The target is a carrier domain-containing protein.

Target sequence: MERVEGLELIKETVVDCLDVDPDEVQPESRLIDDLGADSLDFIDIIFNLEKAFEVRLREGDLDFLSRLDLSNPEVAQGGYLTETAMKDLSPWLPELKNATAPVGVGKAFSMITIETLWLVVEEALKLAEA

Starting minibinder sequence: SPREELKSLLRRMYKAGPEEREALREEYIEVLKEAGGGELTEEQYRELFERRFERFRERMRKEEQQ

Structure prediction before any mutation:
């Protein structure tokens, strides 16, 4: 599946889940800050993407939510991401690369974009073809 | 289609009185649970409905003020 087709299906899914104007949904749109999602909305979006693309997004290295688990000291200490977690997440969260100070886990959630969703879905589609 | 059914239910709830709205809410939640594949709890689906209906009402108010 090509990026353009994948982004359109992601857009349709997000519009349905959040009841936002389709014109607000661009690859750089942040789910929380720009589109008004919360963590429950994000989980709902993930489940609906799994159905739409016929993939699993919560297995192994694709389990993005487990990478934001505050109870794991490898991910967060004192409510802030470790340097290791920041490096592991930065391929999915471009704004994390520009961070000059410790990033709170809640802030990391706010960096999730439509493009983030495509990158995760694209990886899942490649694994399903294997 | 579940998408069109959910949208129709929101429009009907927006215009409904309290008793009809309650019945429509339960119907919406059942359609949402069937579409969502059962990954959320009953309480989480109800929270999701409340947020979707609030967003819908806000959009309708803005359109009526134009």

All structures and binding outcomes described here are computed predictions, not measurements.

## Variant 1: L48F/R59K

Relative to the starting design, our first template, L48F/R59K is predicted to disfavor complex formation. Both substitutions lie in binder helix 3. Neither design can be placed reliably on the target, so contacts cannot explain the difference. The template stays.

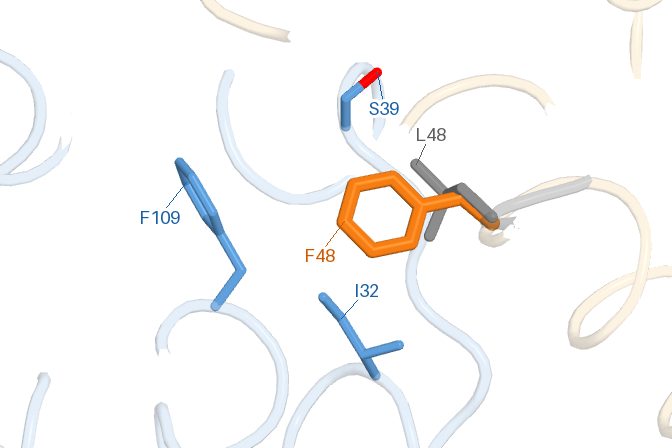
L48F near target I32, S39 and F109, with the old binder laid onto the new pose (old side chain gray, new one orange, target residues blue). Only one of the repeated predictions is pictured each time, with dashes for its possible hydrogen bonds; the text counts only contacts that most of the models share.

## Variant 2: P2Y/A35I/G36H/E39R

P2Y/A35I/G36H/E39R has the advantage over the template in predicted binding. The binder now takes up a defined position. Its Y2, in helix 1, rests against target K51. In helix 2, I35 lies against target F47 and N48, while H36 touches F47 and hydrogen-bonds to target D44. Loop residue R39 also meets F47, despite the nearby positive charges of target R56 and R58.

Covering this aromatic ring plausibly helps, though no single substitution can be credited. All four enter the template.

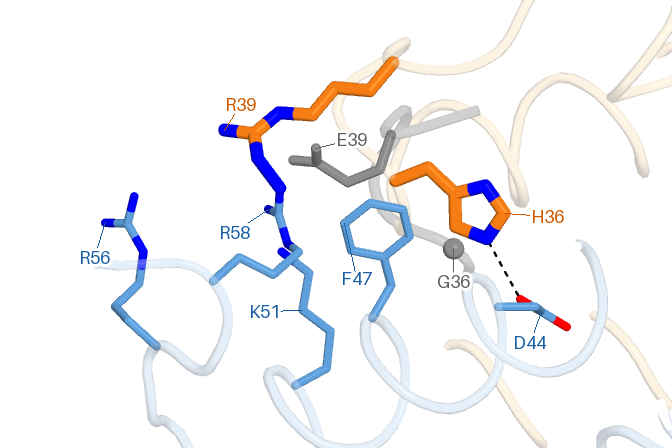
E39R and G36H with target D44, F47, K51, R56 and R58.

## Variant 3: E34D/R55L

For E34D/R55L, the prediction is no real difference. Binder position 34 only grazes target K51 either way. In helix 3, leucine gives up R55's salt bridge to target D41 and its hydrogen bond to the backbone of target G36. Binder R52 picks up a bridge to D41, which may compensate. Neither substitution is kept.

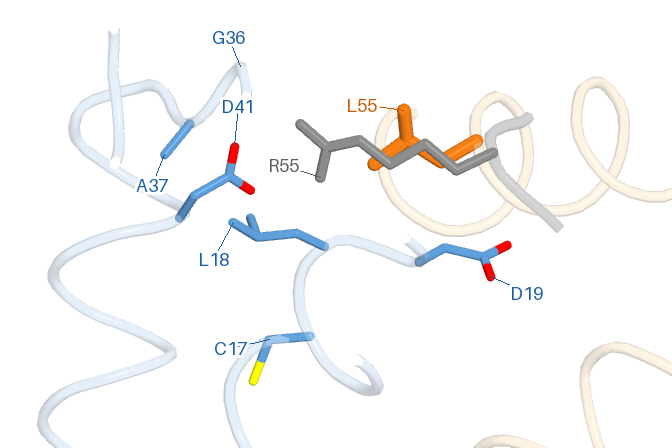
R55L with target L18, D19, G36 and D41.

## Variant 4: G37E

G37E is predicted to enhance affinity. The binder's loop glycine has no lasting contact, whereas glutamate forms salt bridges with target K51, R56 and R58. Attraction to this basic patch appears to outweigh repulsion from target E50. As the only substitution, G37E earns the credit and joins the template.

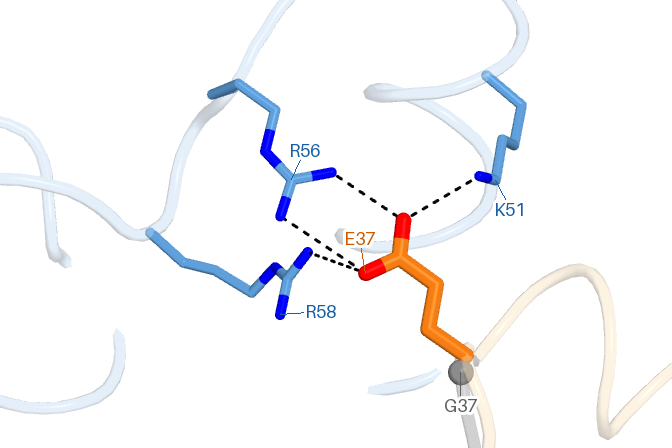
G37E with target K51, R56 and R58.

## Variant 5: R3M/K7R

R3M/K7R seems not to matter for modelled binding. In binder helix 1, methionine replaces R3's salt bridges to target E12 and D16 with simple packing against D16, while R7 bridges to D16 just as lysine does. The tie suggests that R3's bridges bring little net benefit. The template is unchanged.

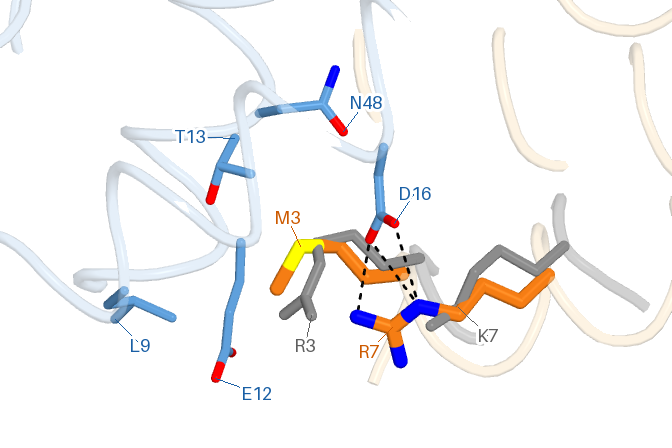
R3M and K7R with target E12, T13 and D16.

## Variant 6: E37Q/R55E

Following E37Q/R55E, predicted binding is severely impaired, and the binder no longer docks reliably. Glutamine removes the charge that pairs with the target's basic patch, and binder E55 would put an acid beside target D41. Either could contribute, and both are discarded.

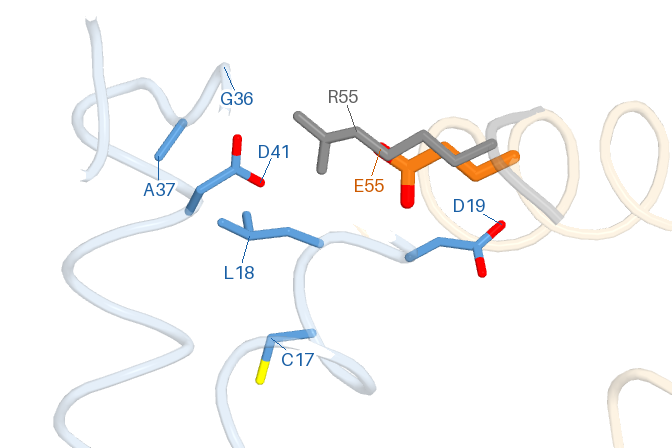
R55E with target L18, D19, G36 and D41.

## Variant 7: R39Y/L48A/R52K/R55G

Compared with the template, R39Y/L48A/R52K/R55G is expected to make the complex less favorable. The binder shifts, with Y39 lying against target I43, F47 and L65. In helix 3, A48 loses contact with target D44, K52 bridges to target D38 and D41 instead of D44, and G55 retains none of arginine's contacts. The new aromatic packing apparently cannot offset these losses, and the template stands.

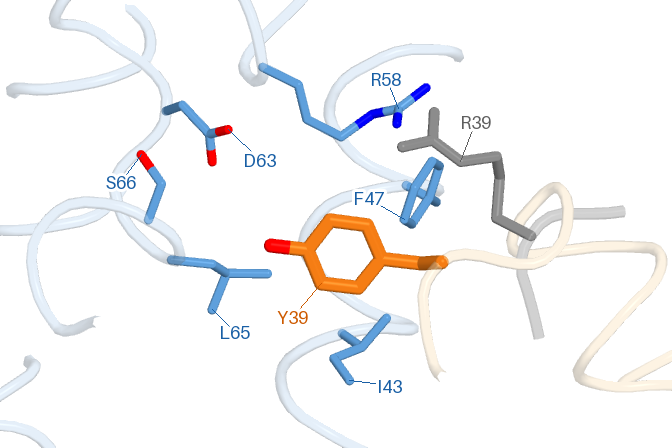
R39Y with target I43, F47, R58 and L65.

## Variant 8: E5R/R25K/E37G

Between E5R/R25K/E37G and the template, predicted binding favors the template, which is retained. Binder positions 5 and 25 make no stable target contact before or after. The likeliest cause is the return to glycine at 37, which erases the salt bridges to target K51, R56 and R58.

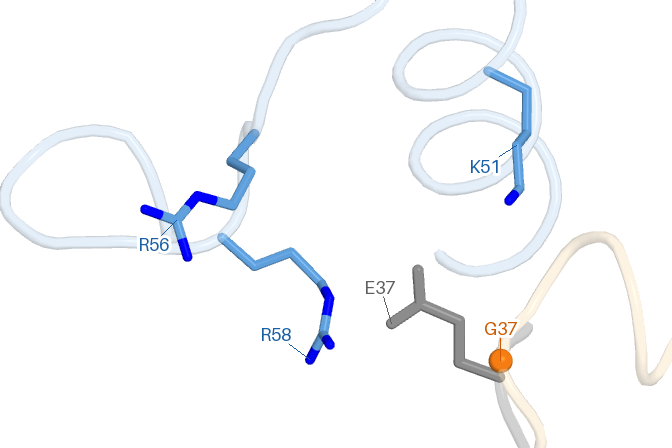
E37G with target K51, R56 and R58.

## Variant 9: H36N/R51E

For H36N/R51E, the computed verdict is far worse, with no dependable placement on the target. Asparagine lacks the ring that binder H36 sets against target D44 and F47. R51E reverses a binder charge that pairs with target D38 and D41, probably turning attraction into repulsion. The effects cannot be separated, and both substitutions are dropped.

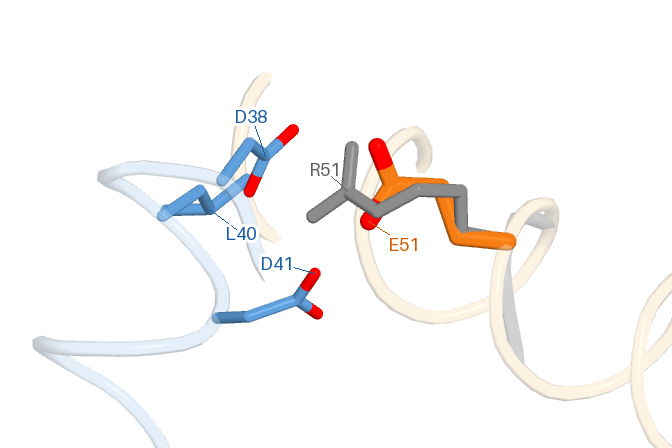
R51E with target D38, L40 and D41, the variant laid onto the earlier design's pose.

## Variant 10: R3Q/A23K

R3Q/A23K is modelled as affinity-enhancing. Binder Q3 gives up the salt bridges to target E12 and D16, instead resting against D16 and hydrogen-bonding to target N48. Position 23, in binder helix 2, has no persistent contact either way. A neutral residue may suit position 3 better, though an indirect effect of K23 is possible. Both are carried forward.

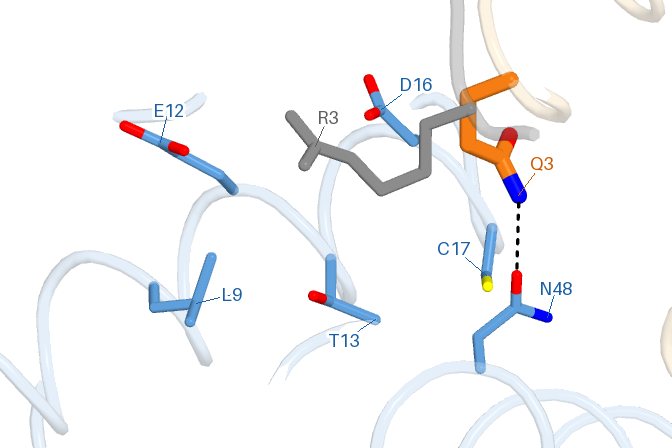
R3Q with target E12, D16 and N48.

## Variant 11: E5R/L10G

E5R/L10G seems to help predicted binding. Neither helix 1 position engages the target, so direct contacts do not explain this. Elsewhere, binder Y2 regains its packing against target K51, and binder L48 against target L40. A subtle repositioning, or added positive charge near an acidic target, might be responsible. Both join the template.

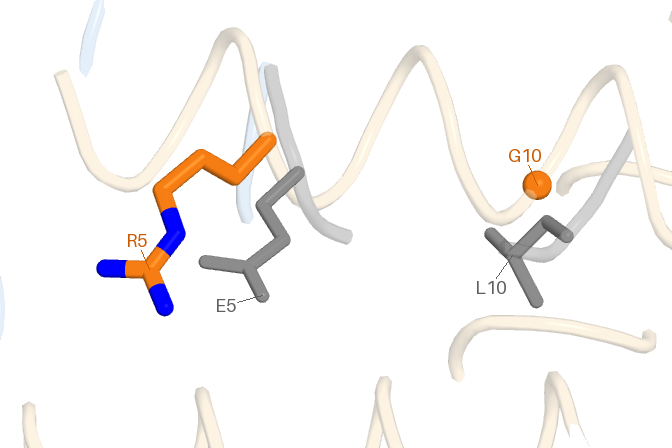
E5R and L10G, with no target residue close enough to be drawn.

## Variant 12: E37G/Q44S/R59K

With E37G/Q44S/R59K, the modelled complex shows weaker binding. The binder's loop loses its bridges to target K51 and R56. In helix 3, the shorter S44 hardly reaches target L40, while K59 preserves the bridge to target D19 but not the packing. Losing E37 is again the leading suspect, and the variant is set aside.

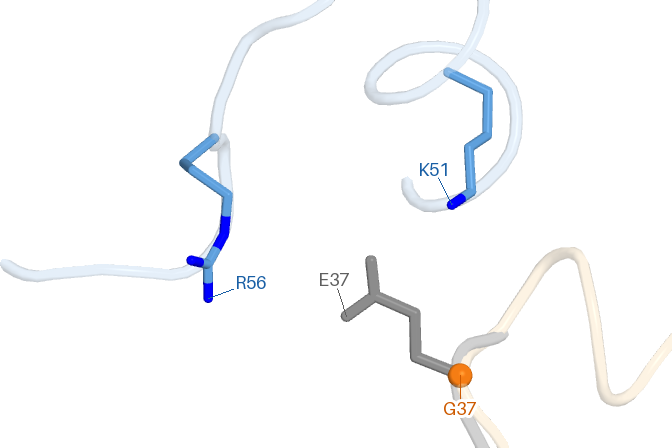
E37G with target K51 and R56.

## Variant 13: E34A/R51Y

Relative to the template, E34A/R51Y is predicted to strongly disfavor complex formation. Binder position 34 still only brushes target K51. Binder Y51 hydrogen-bonds to target D38 but cannot reproduce arginine's salt bridges to D38 and D41. This suggests that a neutral donor is a poor replacement for a positive charge beside two carboxylates. Neither substitution is adopted.

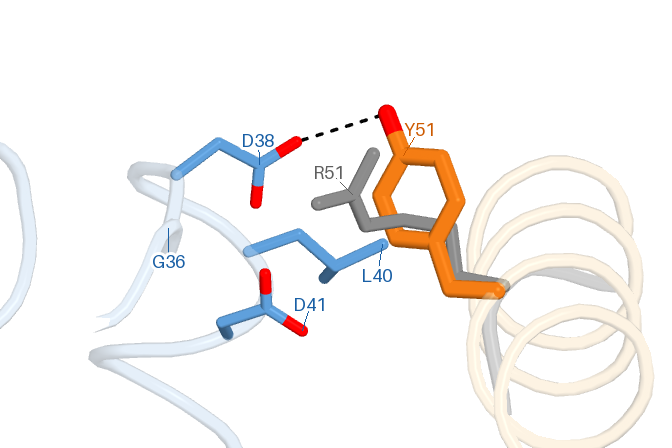
R51Y with target G36, D38, L40 and D41.

## Variant 14: Y2H/Q3R/E37G/R39M

Y2H/Q3R/E37G/R39M loses to the template in predicted binding. Binder H2 lacks tyrosine's contact with target K51, and G37 forfeits the loop's salt bridges. Binder M39 maintains packing against target F47, and R3 trades the hydrogen bond to target N48 for a bridge to D16. The losses around target K51 plausibly dominate. The template remains.

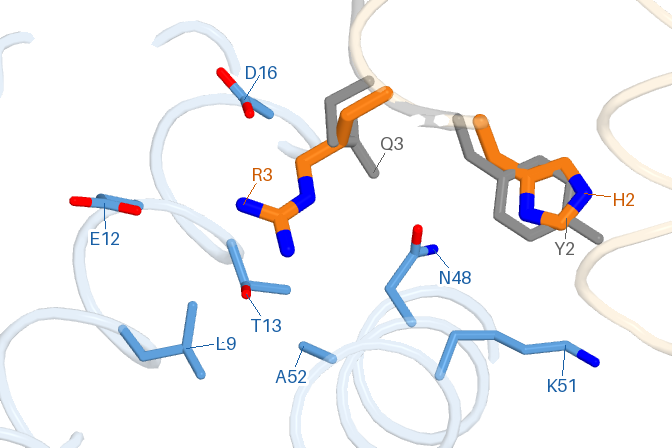
Q3R and Y2H with target D16, N48 and K51.

## Variant 15: Q3R/G10L/K62R

For Q3R/G10L/K62R, the prediction is worse binding. Binder R3 recovers its bridges to target E12 and D16 but lacks the hydrogen bond to N48. Binder positions 10 and 62 have no lasting contacts. The variant partly undoes two earlier gains and is not kept: extra salt bridges do not guarantee improvement.

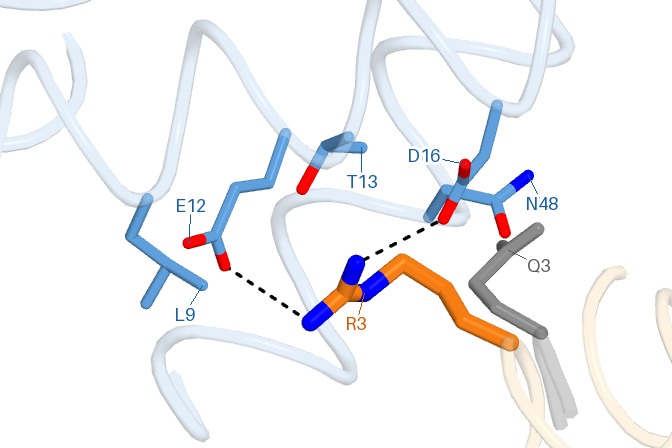
Q3R with target E12, D16 and N48.

## Variant 16: K7R/I35T/R51K/R52Y

K7R/I35T/R51K/R52Y is computed to reduce affinity sharply. The swaps at binder positions 7 and 51 preserve their salt bridges. However, the smaller, polar T35 loses contact with target F47, and binder Y52 replaces a salt bridge to target D44 with a hydrogen bond. These are plausible causes, though lysine may also be an imperfect stand-in for R51. None is retained.

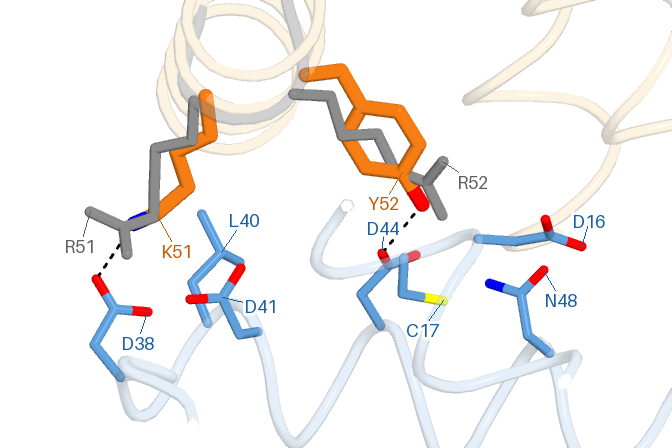
R51K and R52Y with target C17, D38, D41 and D44.

## Variant 17: Q3P/R59K/K62R

Q3P/R59K/K62R appears to help modelled binding. Binder P3 loses the hydrogen bond to target N48 and only skims D16. In helix 3, K59 keeps arginine's packing and salt bridge with target D19, which binder R62 just reaches. These contacts do not explain the gain, although proline is often well accommodated at the start of a helix. All three enter the template.

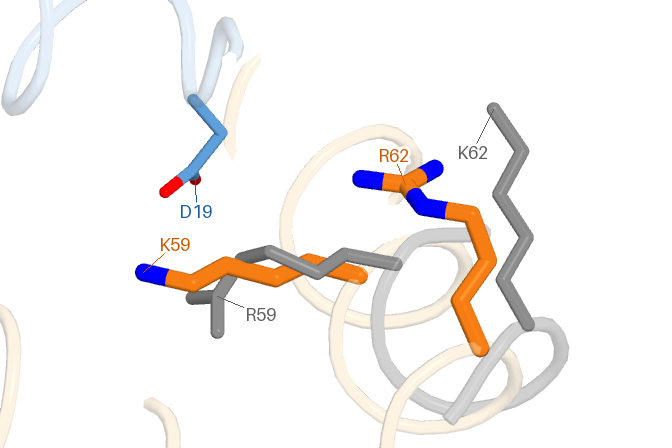
R59K and K62R with target D19.

## Variant 18: E37A/L40I/R55L/F56M

After E37A/L40I/R55L/F56M, predicted binding falls steeply and the binder's position becomes uncertain. In the template, binder L40 and F56 make only glancing contacts, whereas E37 bridges to target K51 and R58, and R55 to target D41. Since R55L is tolerated in variant 3, E37A or the combined losses seem the likelier cause. The template stays.

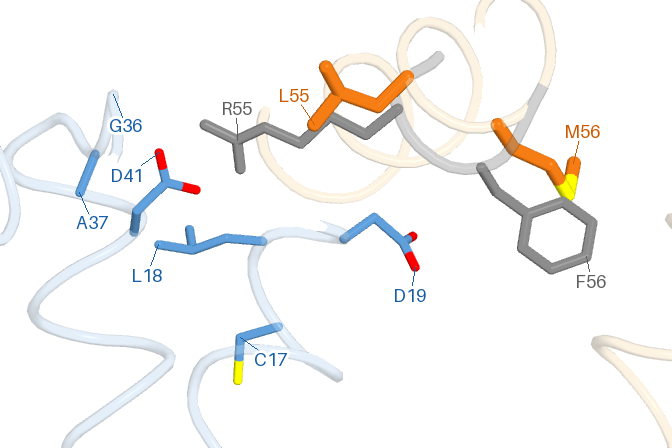
R55L and F56M with target L18, D19, G36 and D41, the variant laid onto the earlier design's pose.

## Variant 19: L48F/R55W

Against the template, L48F/R55W is expected to make complex formation far less favorable, and no reliable arrangement emerges. Binder L48 normally fits against target L40 and D44, while R55 reaches target L18, G36 and D41. Bulky rings may crowd these sites, and tryptophan cannot form the salt bridge. Both are rejected.

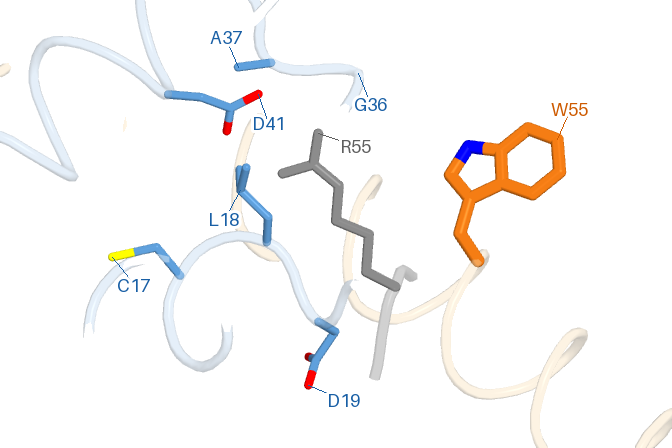
R55W with target L18, D19, G36 and D41, the variant laid onto the earlier design's pose.

## What this target wants from a binder

The best design is variant 17, which has a confidently modelled interface and is predicted to bind far better than the start. It carries P2Y/R3P/E5R/L10G/A23K/A35I/G36H/G37E/E39R/R59K/K62R.

Final sequence: SYPERLKSLGRRMYKAGPEEREKLREEYIEVLKEIHEGRLTEEQYRELFERRFERFREKMRREEQQ

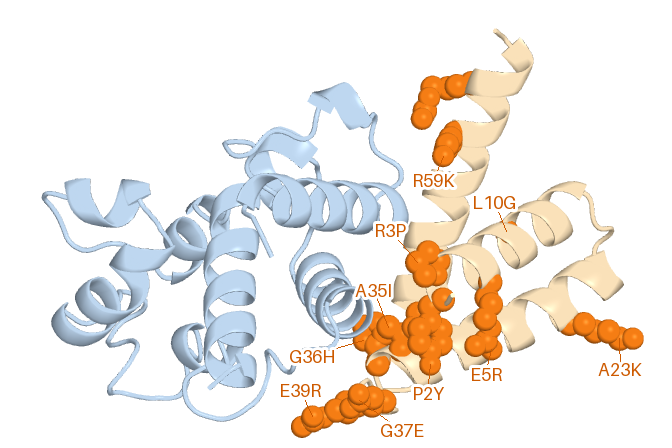
The final complex, with the target pale blue, the binder pale orange and side chains that differ from the start as orange spheres.

The predictions favor positive side chains facing the target's aspartates. Binder R51 pairs with target D38 and D41, R52 with D44, R55 with D41, K7 with D16, and K59 with D19. Either lysine or arginine makes the bridge at 7 and 59. The target's basic patch around K51 and R58 calls for the opposite charge, supplied by binder E37, the only gain traced to a single substitution.

They also favor covering target F47 with a hydrophobic residue at binder position 35, a hydrogen-bonding ring at 36 and a long side chain at 39. Binder Y2 adds packing against target K51, and binder L48 against target L40.

The changes to avoid, judging mostly from combined substitutions, are removing the acid at binder position 37, replacing R51 or R52, shrinking I35, and making L48 much larger or smaller. Position 55 tolerates leucine in one setting, but every other variant lacking its arginine fares worse. Position 3 appears to need no charge, a reminder that the predictions reward some salt bridges much more than others.